PDZ domains are known for gripping the tail ends of other proteins in a shallow groove. Our target is the PDZ domain-containing protein from Schistosoma, perhaps one domain of it, and the binder is an antibody Fv, a VH paired with a VL. The site poses a mixed chemical problem. Phe23, Pro46, Leu47 and Phe127 offer grease. Glu45, Glu51 and Glu122 bring negative charge. The loop from Pro21 to Ser24 has backbone groups that want hydrogen-bonding partners. A binder has to satisfy all three at once.

Every structure and every outcome here is computed; nothing has been measured at the bench. Residues are counted straight along each chain as shown, not by an antibody numbering scheme.

Target sequence: MKESAESQYHRARLCHLKLWPNFSGYGFSLRTDSFKHEHKVENVEPLSPSESGGLLNEDIILMVNNKTVDRLSHTDVVKVIKERSDVELLVAQPKDLAYFRKFPDVISAAIKNPIRCETSEEVIYTF

Starting design: VH: EVQLVQSGAEVKKPGASVKVSCKASGYGVGSRETHWVRQAPGQGLEWMGRINTYSGDTNYAQKFQGRVTMTRDTSISTAYMELSRLRSDDTAVYYCARNQLLYWGQGTLVTVSS VL: QSVLTQPPSVSEAPRQRVTISCSGSSSNIGASNVHWYQQLPGKAPKLLIYYNNKRLAGVSDRFSGSKSGTSASLAISGLQSEDEADYYCAAIDKSLNAWVFGGGTKLTVL

Structure prediction before any mutation:
Amino acid sequence: MKESAESQYHRARLCHLKLWPNFSGYGFSLRTDSFKHEHKVENVEPLSPSESGGLLNEDIILMVNNKTVDRLSHTDVVKVIKERSDVELLVAQPKDLAYFRKFPDVISAAIKNPIRCETSEEVIYTF
Amino acid sequence: EVQLVQSGAEVKKPGASVKVSCKASGYGVGSRETHWVRQAPGQGLEWMGRINTYSGDTNYAQKFQGRVTMTRDTSISTAYMELSRLRSDDTAVYYCARNQLLYWGQGTLVTVSS
Amino acid sequence: QSVLTQPPSVSEAPRQRVTISCSGSSSNIGASNVHWYQQLPGKAPKLLIYYNNKRLAGVSDRFSGSKSGTSASLAISGLQSEDEADYYCAAIDKSLNAWVFGGGTKLTVL
Repeated sequence: MKESAESQYHRARLCHLKLWPNFSGYGFSLRTDSFKHEHKVENVEPLSPSESGGLLNEDIILMVNNKTVDRLSHTDVVKVIKERSDVELLVAQPKDLAYFRKFPDVISAAIKNPIRCETSEEVIYTF
Repeated sequence: EVQLVQSGAEVKKPGASVKVSCKASGYGVGSRETHWVRQAPGQGLEWMGRINTYSGDTNYAQKFQGRVTMTRDTSISTAYMELSRLRSDDTAVYYCARNQLLYWGQGTLVTVSS
Repeated sequence: QSVLTQPPSVSEAPRQRVTISCSGSSSNIGASNVHWYQQLPGKAPKLLIYYNNKRLAGVSDRFSGSKSGTSASLAISGLQSEDEADYYCAAIDKSLNAWVFGGGTKLTVL
């Protein structure tokens, strides 16, 4: 009961980012902590594909295009992110990730049933 | 942060044309679009159109079709708006703006008087 | 005759709360996000609220936005004299394929 109620509030997010013809890149920076093997989202630009796609500052990237990234270098993660005109980022805020690590049976459900969000087509249509 | 600096004020006669420039500088903004918005004295804001400064593609508000031309020079990070066959009701402050109207230039007063 | 309708003026006492309405249609506010601008006398417009309710960094939390159906609202609490300005709502109109603005609202702090 208590674990089920808390897991309802602690979910990963699957952000499907799409490039806009009128915007260079996705509009976020990547910071890698090689000691922790963590790749963190920083500097999400306002009114960018990243913000539109639900990406938040301090998000930890767990997967890029359904592949884990904890063993990849900064350069390798950037390369994978830039491979195509879209990318799916499975992310979690540090507080949610800490919760998942405390309860391993919850982490599988949170990863397999993330909150889905994606870059809006509104800007693409108009411009 | 992006800064947009526009050319100086202009005085024109009816029937002439005006070309306003907008130079972009700064870091951290991915947007490739420059919009033009005008404001007649004591009036509200009116969107005129936009240009993709990378591709050169344009989209104009229907009111200005046939009178407005938007161009850019990527080598100096500058966008231009030219309005032809000016009339007295074109007197306004003309603004450039970028990134879905997040960043604005200081405005350029264009006065059309006979 | 702006596409979006705002009251021409509103006024309220210091430290009080005011709301500014913005009325549109299914082709603009009903289909697109609403943005709010502050324009001080002699200055360019300044974005305050985007995507209906998101505050731009550096904008006081006294400002908030909301959207319901084809209407939107900007609320300003704890009014201060520096809040005196013109306020504009804006949205993309999908029928016109253009940005559209409200006519602006002059806020006076009594």

In this starting model, the first VH loop pairs with the target backbone: Gly30 with Ser24, Arg32 with Asn22. VH Glu33 hydrogen-bonds to Asn22, and VH Leu102 packs against Pro46 and Leu47. On the VL side, Asn33 hydrogen-bonds to Glu122, while Tyr50 covers Leu47 and hydrogen-bonds to Glu51. This is the first current lead.

## Round 1: VH G28L and G30S, VL S32N

Two swaps fall in the first VH loop and one in the first VL loop. VH Gly28 only grazes Glu45, Gly30 makes its backbone bond to Ser24, and VL Ser32 lightly touches Glu122.

The trio is favored by the calculation and becomes the current lead. Ser30 keeps the backbone bond, rests on Phe23 and hydrogen-bonds to Glu45. VL Asn32 now packs against Glu122, while Leu28 finds no lasting contact. A likely contributor is Ser30's hydroxyl, which gives Glu45 a polar partner that glycine can't.

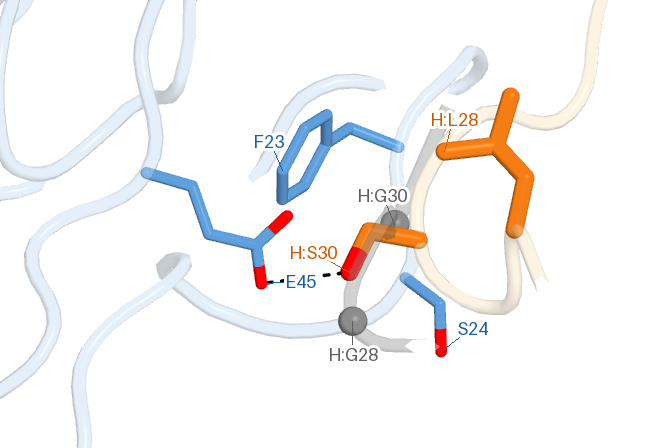
VH G28L and G30S near target Phe23, Ser24 and Glu45, with old side chains in gray, new ones in orange and the target in blue. The close-ups each come from a single predicted structure, whose polar contacts are dashed; the text follows the consensus of the predictions, so the two can differ.

## Round 2: VH S31A, VL N33G and Y50F

VH Ser31 sits in the first loop, brushing Asn22 and Phe23. VL Asn33 bonds to Glu122 through both backbone and side chain. VL Tyr50, at the edge of the second VL loop, packs on Leu47 and Glu51 and hydrogen-bonds to Glu51.

Computed binding goes down sharply, and the current lead stays. The model can't place this variant reliably, so there are no new contacts to read. One plausible reason is lost polarity: Gly33 has no side chain to offer Glu122, and Phe50 has no hydroxyl for Glu51.

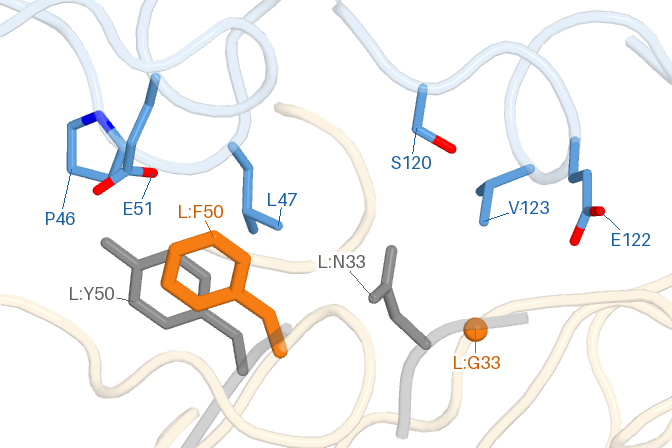
VL N33G and Y50F, with target Pro46, Leu47, Glu51, Ser120, Glu122 and Val123.

## Round 3: VH L102M, VL I92R

VH Leu102, in the third VH loop, packs on Pro46 and Leu47. VL Ile92, in the third VL loop, leans on Thr126 and Phe127.

The calculation is indifferent: computed binding barely moves, and the lead stays. Met102 keeps both of the old contacts. Arg92 forms a salt bridge with Glu122 and a hydrogen bond to the backbone of Thr126, but VH Trp47 loses its packing on Phe127. Perhaps the gain in charge pairing is offset by the lost greasy contact.

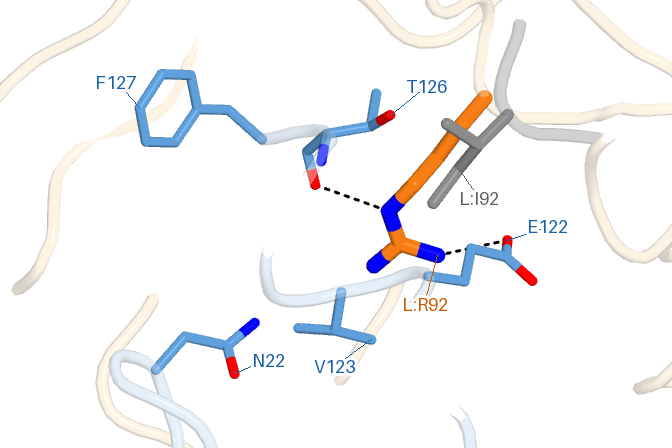
VL I92R beside target Asn22, Glu122, Val123, Thr126 and Phe127.

## Round 4: VH R32L, VL I92R

I92R returns with a new companion. VH Arg32 pairs backbone to backbone with Asn22, and its side chain lies over Asn22, Phe23 and Ser24.

Again there is no real change in computed binding, and the lead is kept. Leu32 holds the backbone pairing and still covers Asn22 and Phe23, while Arg92 again forms its salt bridge with Glu122. The backbone bond seems not to need arginine's charge, which would explain why leucine can stand in.

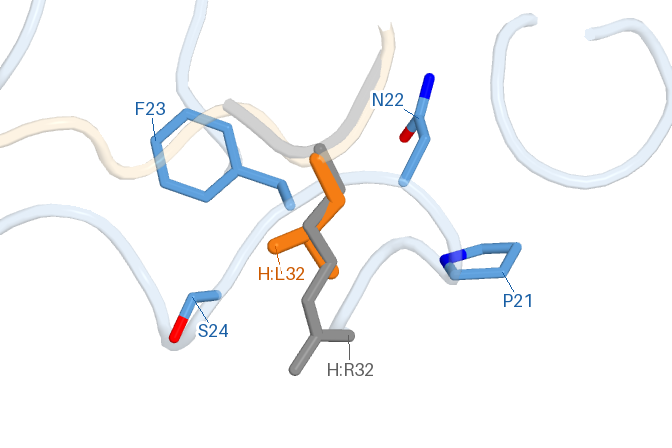
VH R32L against target Pro21, Asn22, Phe23 and Ser24.

## Round 5: VH R32I, VL N33S

Now Arg32 becomes isoleucine, and VL Asn33, with its double bond to Glu122, becomes serine.

This pair is disfavored by the calculation, so the lead stands. Ile32 keeps the backbone pairing but packs only on Asn22. Ser33 makes no lasting contact, VL Asn32 comes off Glu122, and VH Asn52 drops its bond to the backbone of Pro21. Serine's side chain is shorter than asparagine's, which may be why Glu122 is left without its partner.

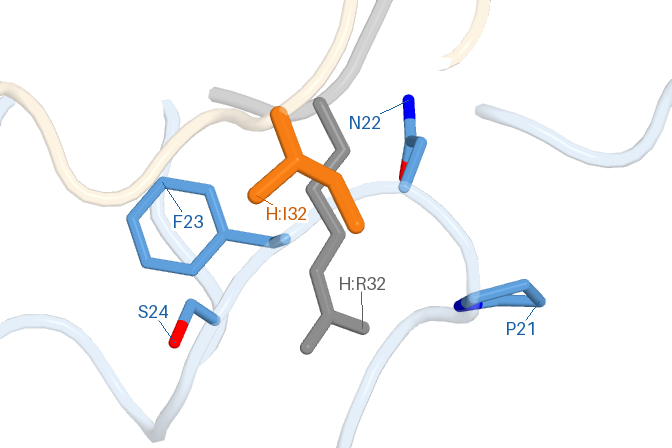
VH R32I against target Pro21, Asn22, Phe23 and Ser24.

## Round 6: VL Y50Q and Y51F

These neighbors both face Leu47. Tyr50 also packs on and hydrogen-bonds to Glu51; Tyr51, in the second VL loop, reaches Ser52 as well.

Computed binding goes down by a wide margin, and the lead is unchanged. With no trustworthy placement, the new contacts are unknown. Gln50 is polar but has no aromatic ring to lay over Leu47, a possible reason, though this round can't separate the two swaps.

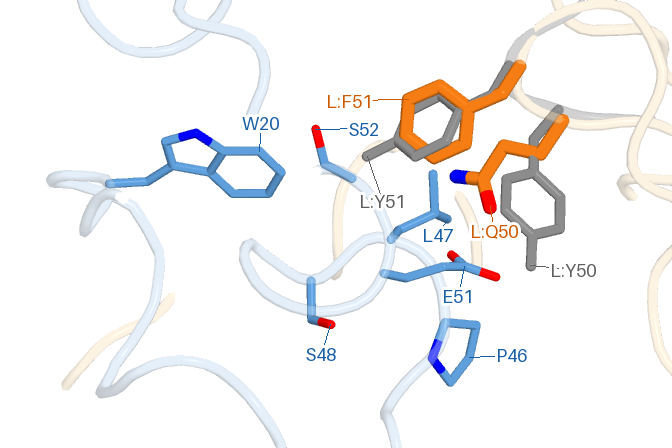
VL Y50Q and Y51F, laid onto the earlier design's pose, with target Trp20, Pro46, Leu47, Ser48, Glu51 and Ser52.

## Round 7: VH E33Q and R50Y

VH Glu33, in the first loop, packs on Asn22 and hydrogen-bonds to it. VH Arg50, at the start of the second loop, lies against Phe127.

The pair is strongly disfavored by the calculation, and the lead remains. The pose is lost here too. Both swaps remove a charge, but the contacts don't show which matters, or why.

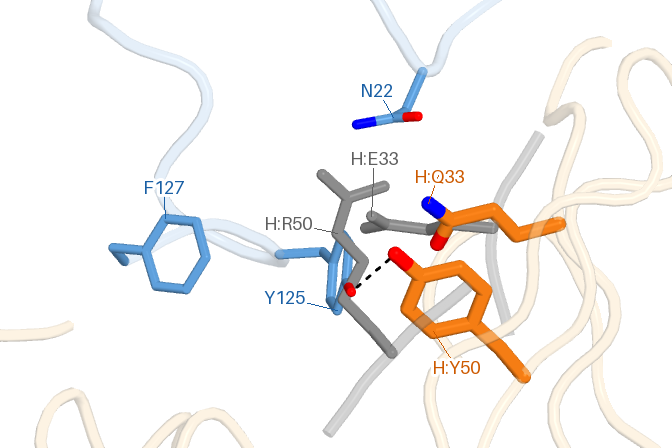
VH E33Q and R50Y, with target Asn22, Tyr125 and Phe127.

## Round 8: VH S31G and N52Y, VL Y50W and L56Y

Four swaps at once. VH Ser31 brushes Asn22 and Phe23, and VH Asn52 hydrogen-bonds to the backbone of Pro21. VL Tyr50 has its contacts with Leu47 and Glu51, and VL Leu56 has no steady partner.

Computed binding falls steeply, so the lead holds. The model gives no dependable arrangement. Three of the four new side chains are larger than the old ones, so crowding is a fair guess, but no single swap can be blamed.

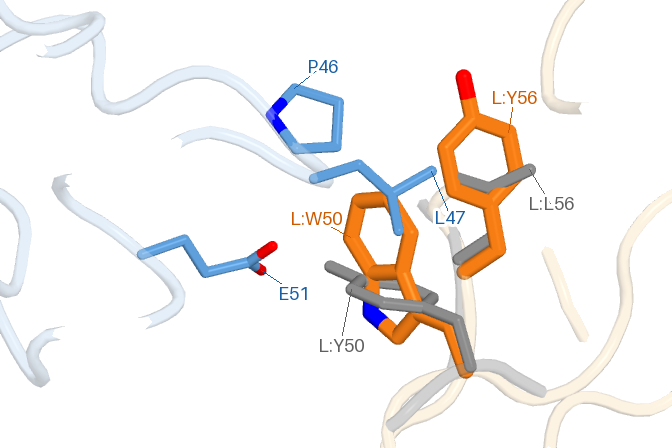
VL Y50W and L56Y, laid onto the earlier design's pose, near target Pro46, Leu47 and Glu51.

## Round 9: VH S30F and R32I

Ser30 packs on Phe23, pairs with the backbone of Ser24 and hydrogen-bonds to Glu45. Arg32 still pairs with Asn22 and covers Phe23 and Ser24.

The calculation comes down heavily against this pair, and the lead stays. No confident contacts survive. Phe30 is bulky and can't replace serine's hydrogen bond to Glu45, which may be part of the trouble.

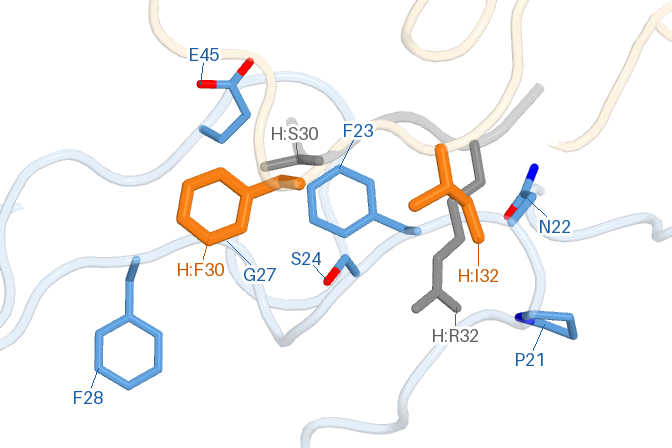
VH S30F and R32I, with target Pro21, Asn22, Phe23, Ser24, Gly27, Phe28 and Glu45.

## Round 10: VH Q100E, VL I92R

VH Gln100, in the third loop, packs on Leu47 and hydrogen-bonds to its backbone. VL Ile92 still rests on Thr126 and Phe127.

Computed binding goes up, and this pair becomes the current lead. Glu100 stays on Leu47 but now hydrogen-bonds to Asn22. Arg92 spreads over Glu122, Val123, Thr126 and Phe127 and bonds to the backbone of Thr126. VH His35 and VL Asn97 also pick up contacts with Phe127. Arginine's positive charge suits a spot beside Glu122, but I92R made no difference in two earlier pairings, so the gain belongs to the combination.

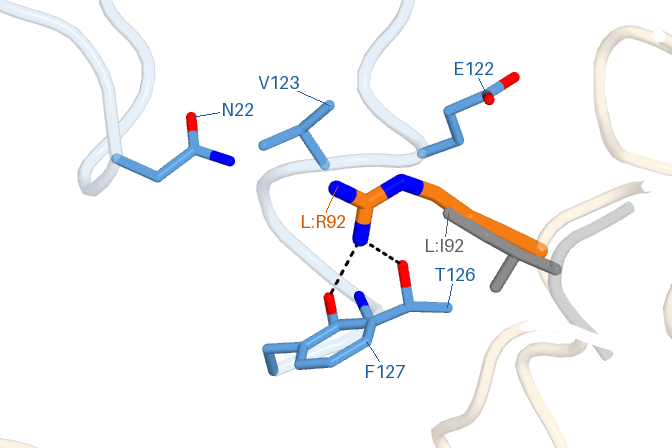
VL I92R beside target Asn22, Glu122, Val123, Thr126 and Phe127.

## Round 11: VH S31H and L102M

Ser31 only skims Asn22 and Phe23. Leu102 packs on Pro46 and Leu47.

Computed binding drops a long way, and the lead survives. Yet His31 packs on Phe23 and Leu47 and hydrogen-bonds to the backbone of Leu47, while Met102 matches leucine's contacts. Elsewhere, Arg32 comes off Phe23, His35 off Phe127, and Asn52 loses its bond to Pro21. Those losses hardly seem enough to explain so large a fall.

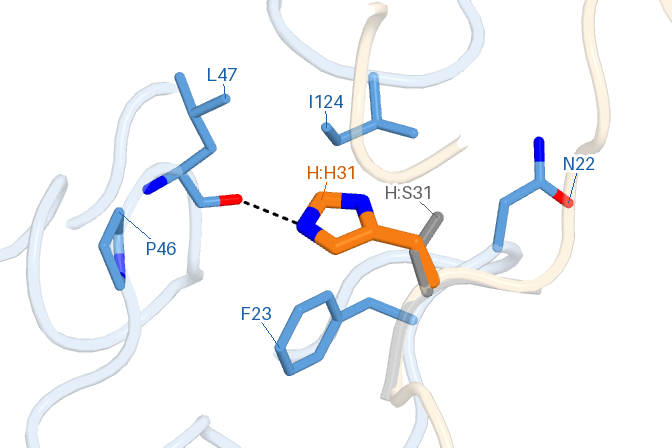
VH S31H near target Asn22, Phe23, Pro46, Leu47 and Ile124.

## Round 12: VH L28G, V29S, S31H and R32L

All four swaps sit in the first VH loop. Leu28 and Val29 make no steady contact, Ser31 barely reaches Asn22 and Phe23, and Arg32 has its familiar pairing with Asn22.

The set is favored by the calculation and becomes the current lead. Ser29 hydrogen-bonds to Glu45. His31 packs on Phe23 and Leu47 and bonds to the backbone of Pro46. Leu32 keeps the pairing with Asn22, though Leu102 lets go of Pro46. Histidine's ring can both stack on grease and hydrogen-bond, which may help, but the four swaps can't be told apart.

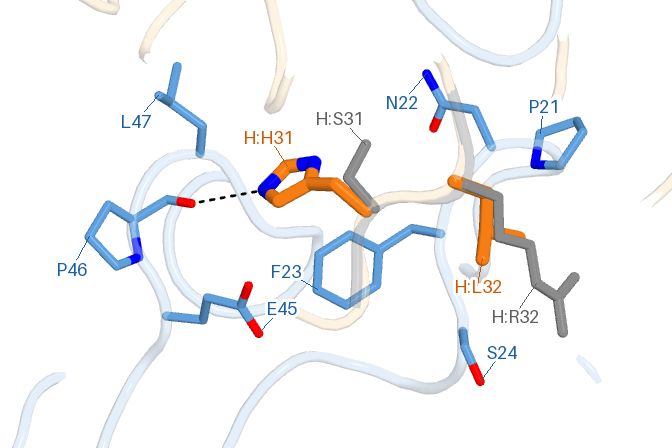
VH S31H and R32L, with target Pro21, Asn22, Phe23, Ser24, Glu45, Pro46 and Leu47.

## Round 13: VH S29D, H31S and L32I, VL A98V

Ser29 bonds to Glu45; His31 holds Phe23, Leu47 and the backbone of Pro46; Leu32 covers Asn22 and Phe23. VL Ala98, in the third VL loop, just touches Thr126 and Phe127.

Computed binding goes down, and the lead stays. Asp29 now sits near Glu45, Ser31 keeps only Phe23, Ile32 matches leucine's contacts, and Val98 touches nothing steadily. VH Asn99 and Leu102 regain Pro46, but Glu33 loses its hydrogen bond to Asn22. Repulsion between Asp29 and Glu45, both negative, is a likely cost.

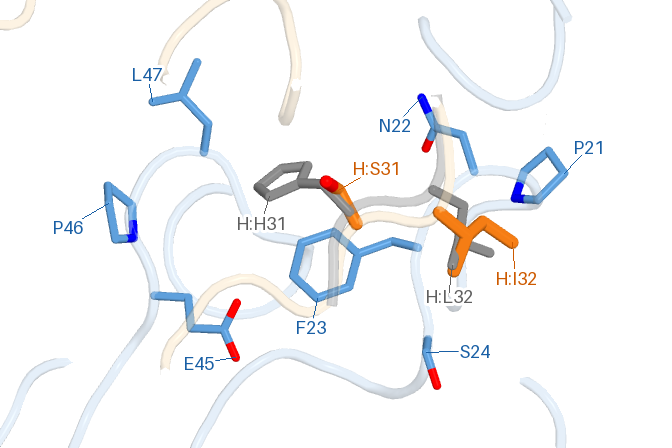
VH H31S and L32I, with target Pro21, Asn22, Phe23, Ser24, Glu45, Pro46 and Leu47.

## Round 14: VH E33L, VL R92K

Glu33 packs on Asn22 and hydrogen-bonds to it. Arg92 spans Glu122 to Phe127 and bonds to the backbone of Thr126.

The swaps are disfavored by the calculation, so the lead is kept. Leu33 still packs on Asn22 but can't hydrogen-bond through its side chain. Lys92 keeps only Thr126, and Glu100 loses its bond to Asn22. The shared theme may be lost polar contact around Asn22 and Glu122.

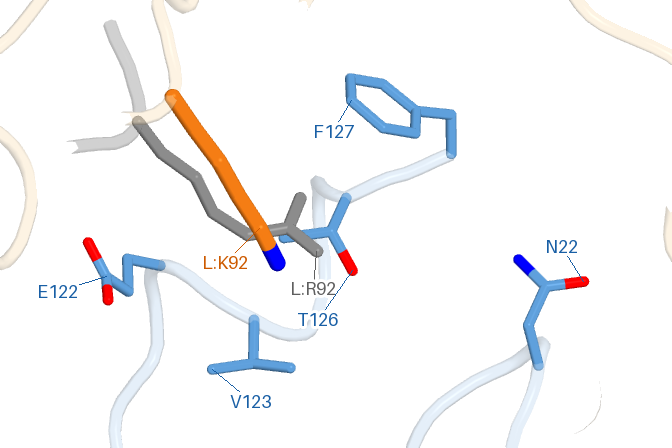
VL R92K beside target Asn22, Glu122, Val123, Thr126 and Phe127.

## Round 15: VH E33D, VL Y51F

Glu33 is at its post on Asn22. VL Tyr51 packs on Leu47, Glu51 and Ser52.

Computed binding goes up, and this pair becomes the current lead. Asp33 keeps both the packing and the hydrogen bond to Asn22, Phe51 keeps all three of tyrosine's contacts, and Arg92 regains its salt bridge with Glu122. Tyr51's hydroxyl made no recorded hydrogen bond, so losing it probably costs little.

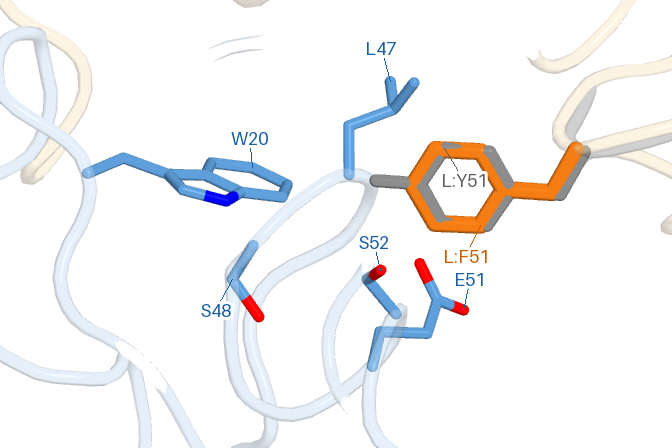
VL Y51F, with target Trp20, Leu47, Ser48, Glu51 and Ser52.

## Where the design ends up

The Round 15 design is the best overall, and its computed binding is far above that of the starting design.

Final design: VH: EVQLVQSGAEVKKPGASVKVSCKASGYGSSHLDTHWVRQAPGQGLEWMGRINTYSGDTNYAQKFQGRVTMTRDTSISTAYMELSRLRSDDTAVYYCARNELLYWGQGTLVTVSS VL: QSVLTQPPSVSEAPRQRVTISCSGSSSNIGANNVHWYQQLPGKAPKLLIYFNNKRLAGVSDRFSGSKSGTSASLAISGLQSEDEADYYCAARDKSLNAWVFGGGTKLTVL

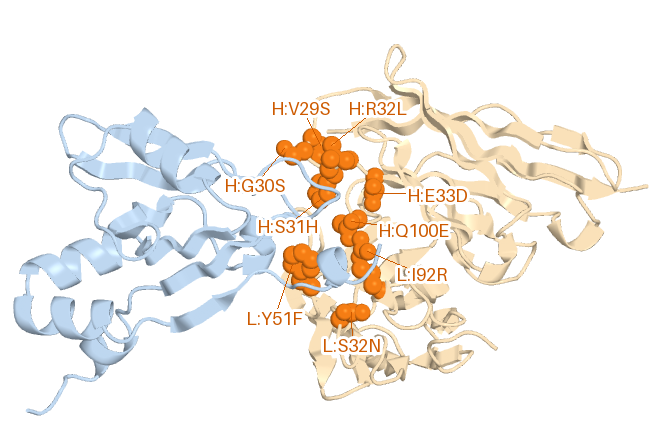
The whole final complex, with the target in pale blue, the binder in pale orange and the side chains that differ from the start as orange spheres.

## What this target wants from a binder

The predictions favor a polar first VH loop that runs along the target's 21 to 24 stretch. Small serines at 29 and 30 suit Glu45; Asp29 and Phe30 appear only in losing sets. His31 looks useful beside Leu32, but it failed alongside Arg32 and Met102, so its value depends on context. At 32, leucine works, while isoleucine appears only in losing rounds, always with company. At 33, an acid that hydrogen-bonds to Asn22 is the safe choice; glutamine and leucine both sit in losing pairs.

In the third VH loop, Glu100 and Leu102 serve Asn22 and Leu47. On VL, keep Asn33 and Arg92 for Glu122, and Tyr50 for Leu47 and Glu51: phenylalanine, glutamine and tryptophan at 50 all came with steep predicted losses, though never alone. Position 51 wants an aromatic ring, with or without the hydroxyl.

What to avoid, then, is negative charge near Glu45, bulk at VH 30, and any swap that leaves Asn22 or Glu122 without a polar partner.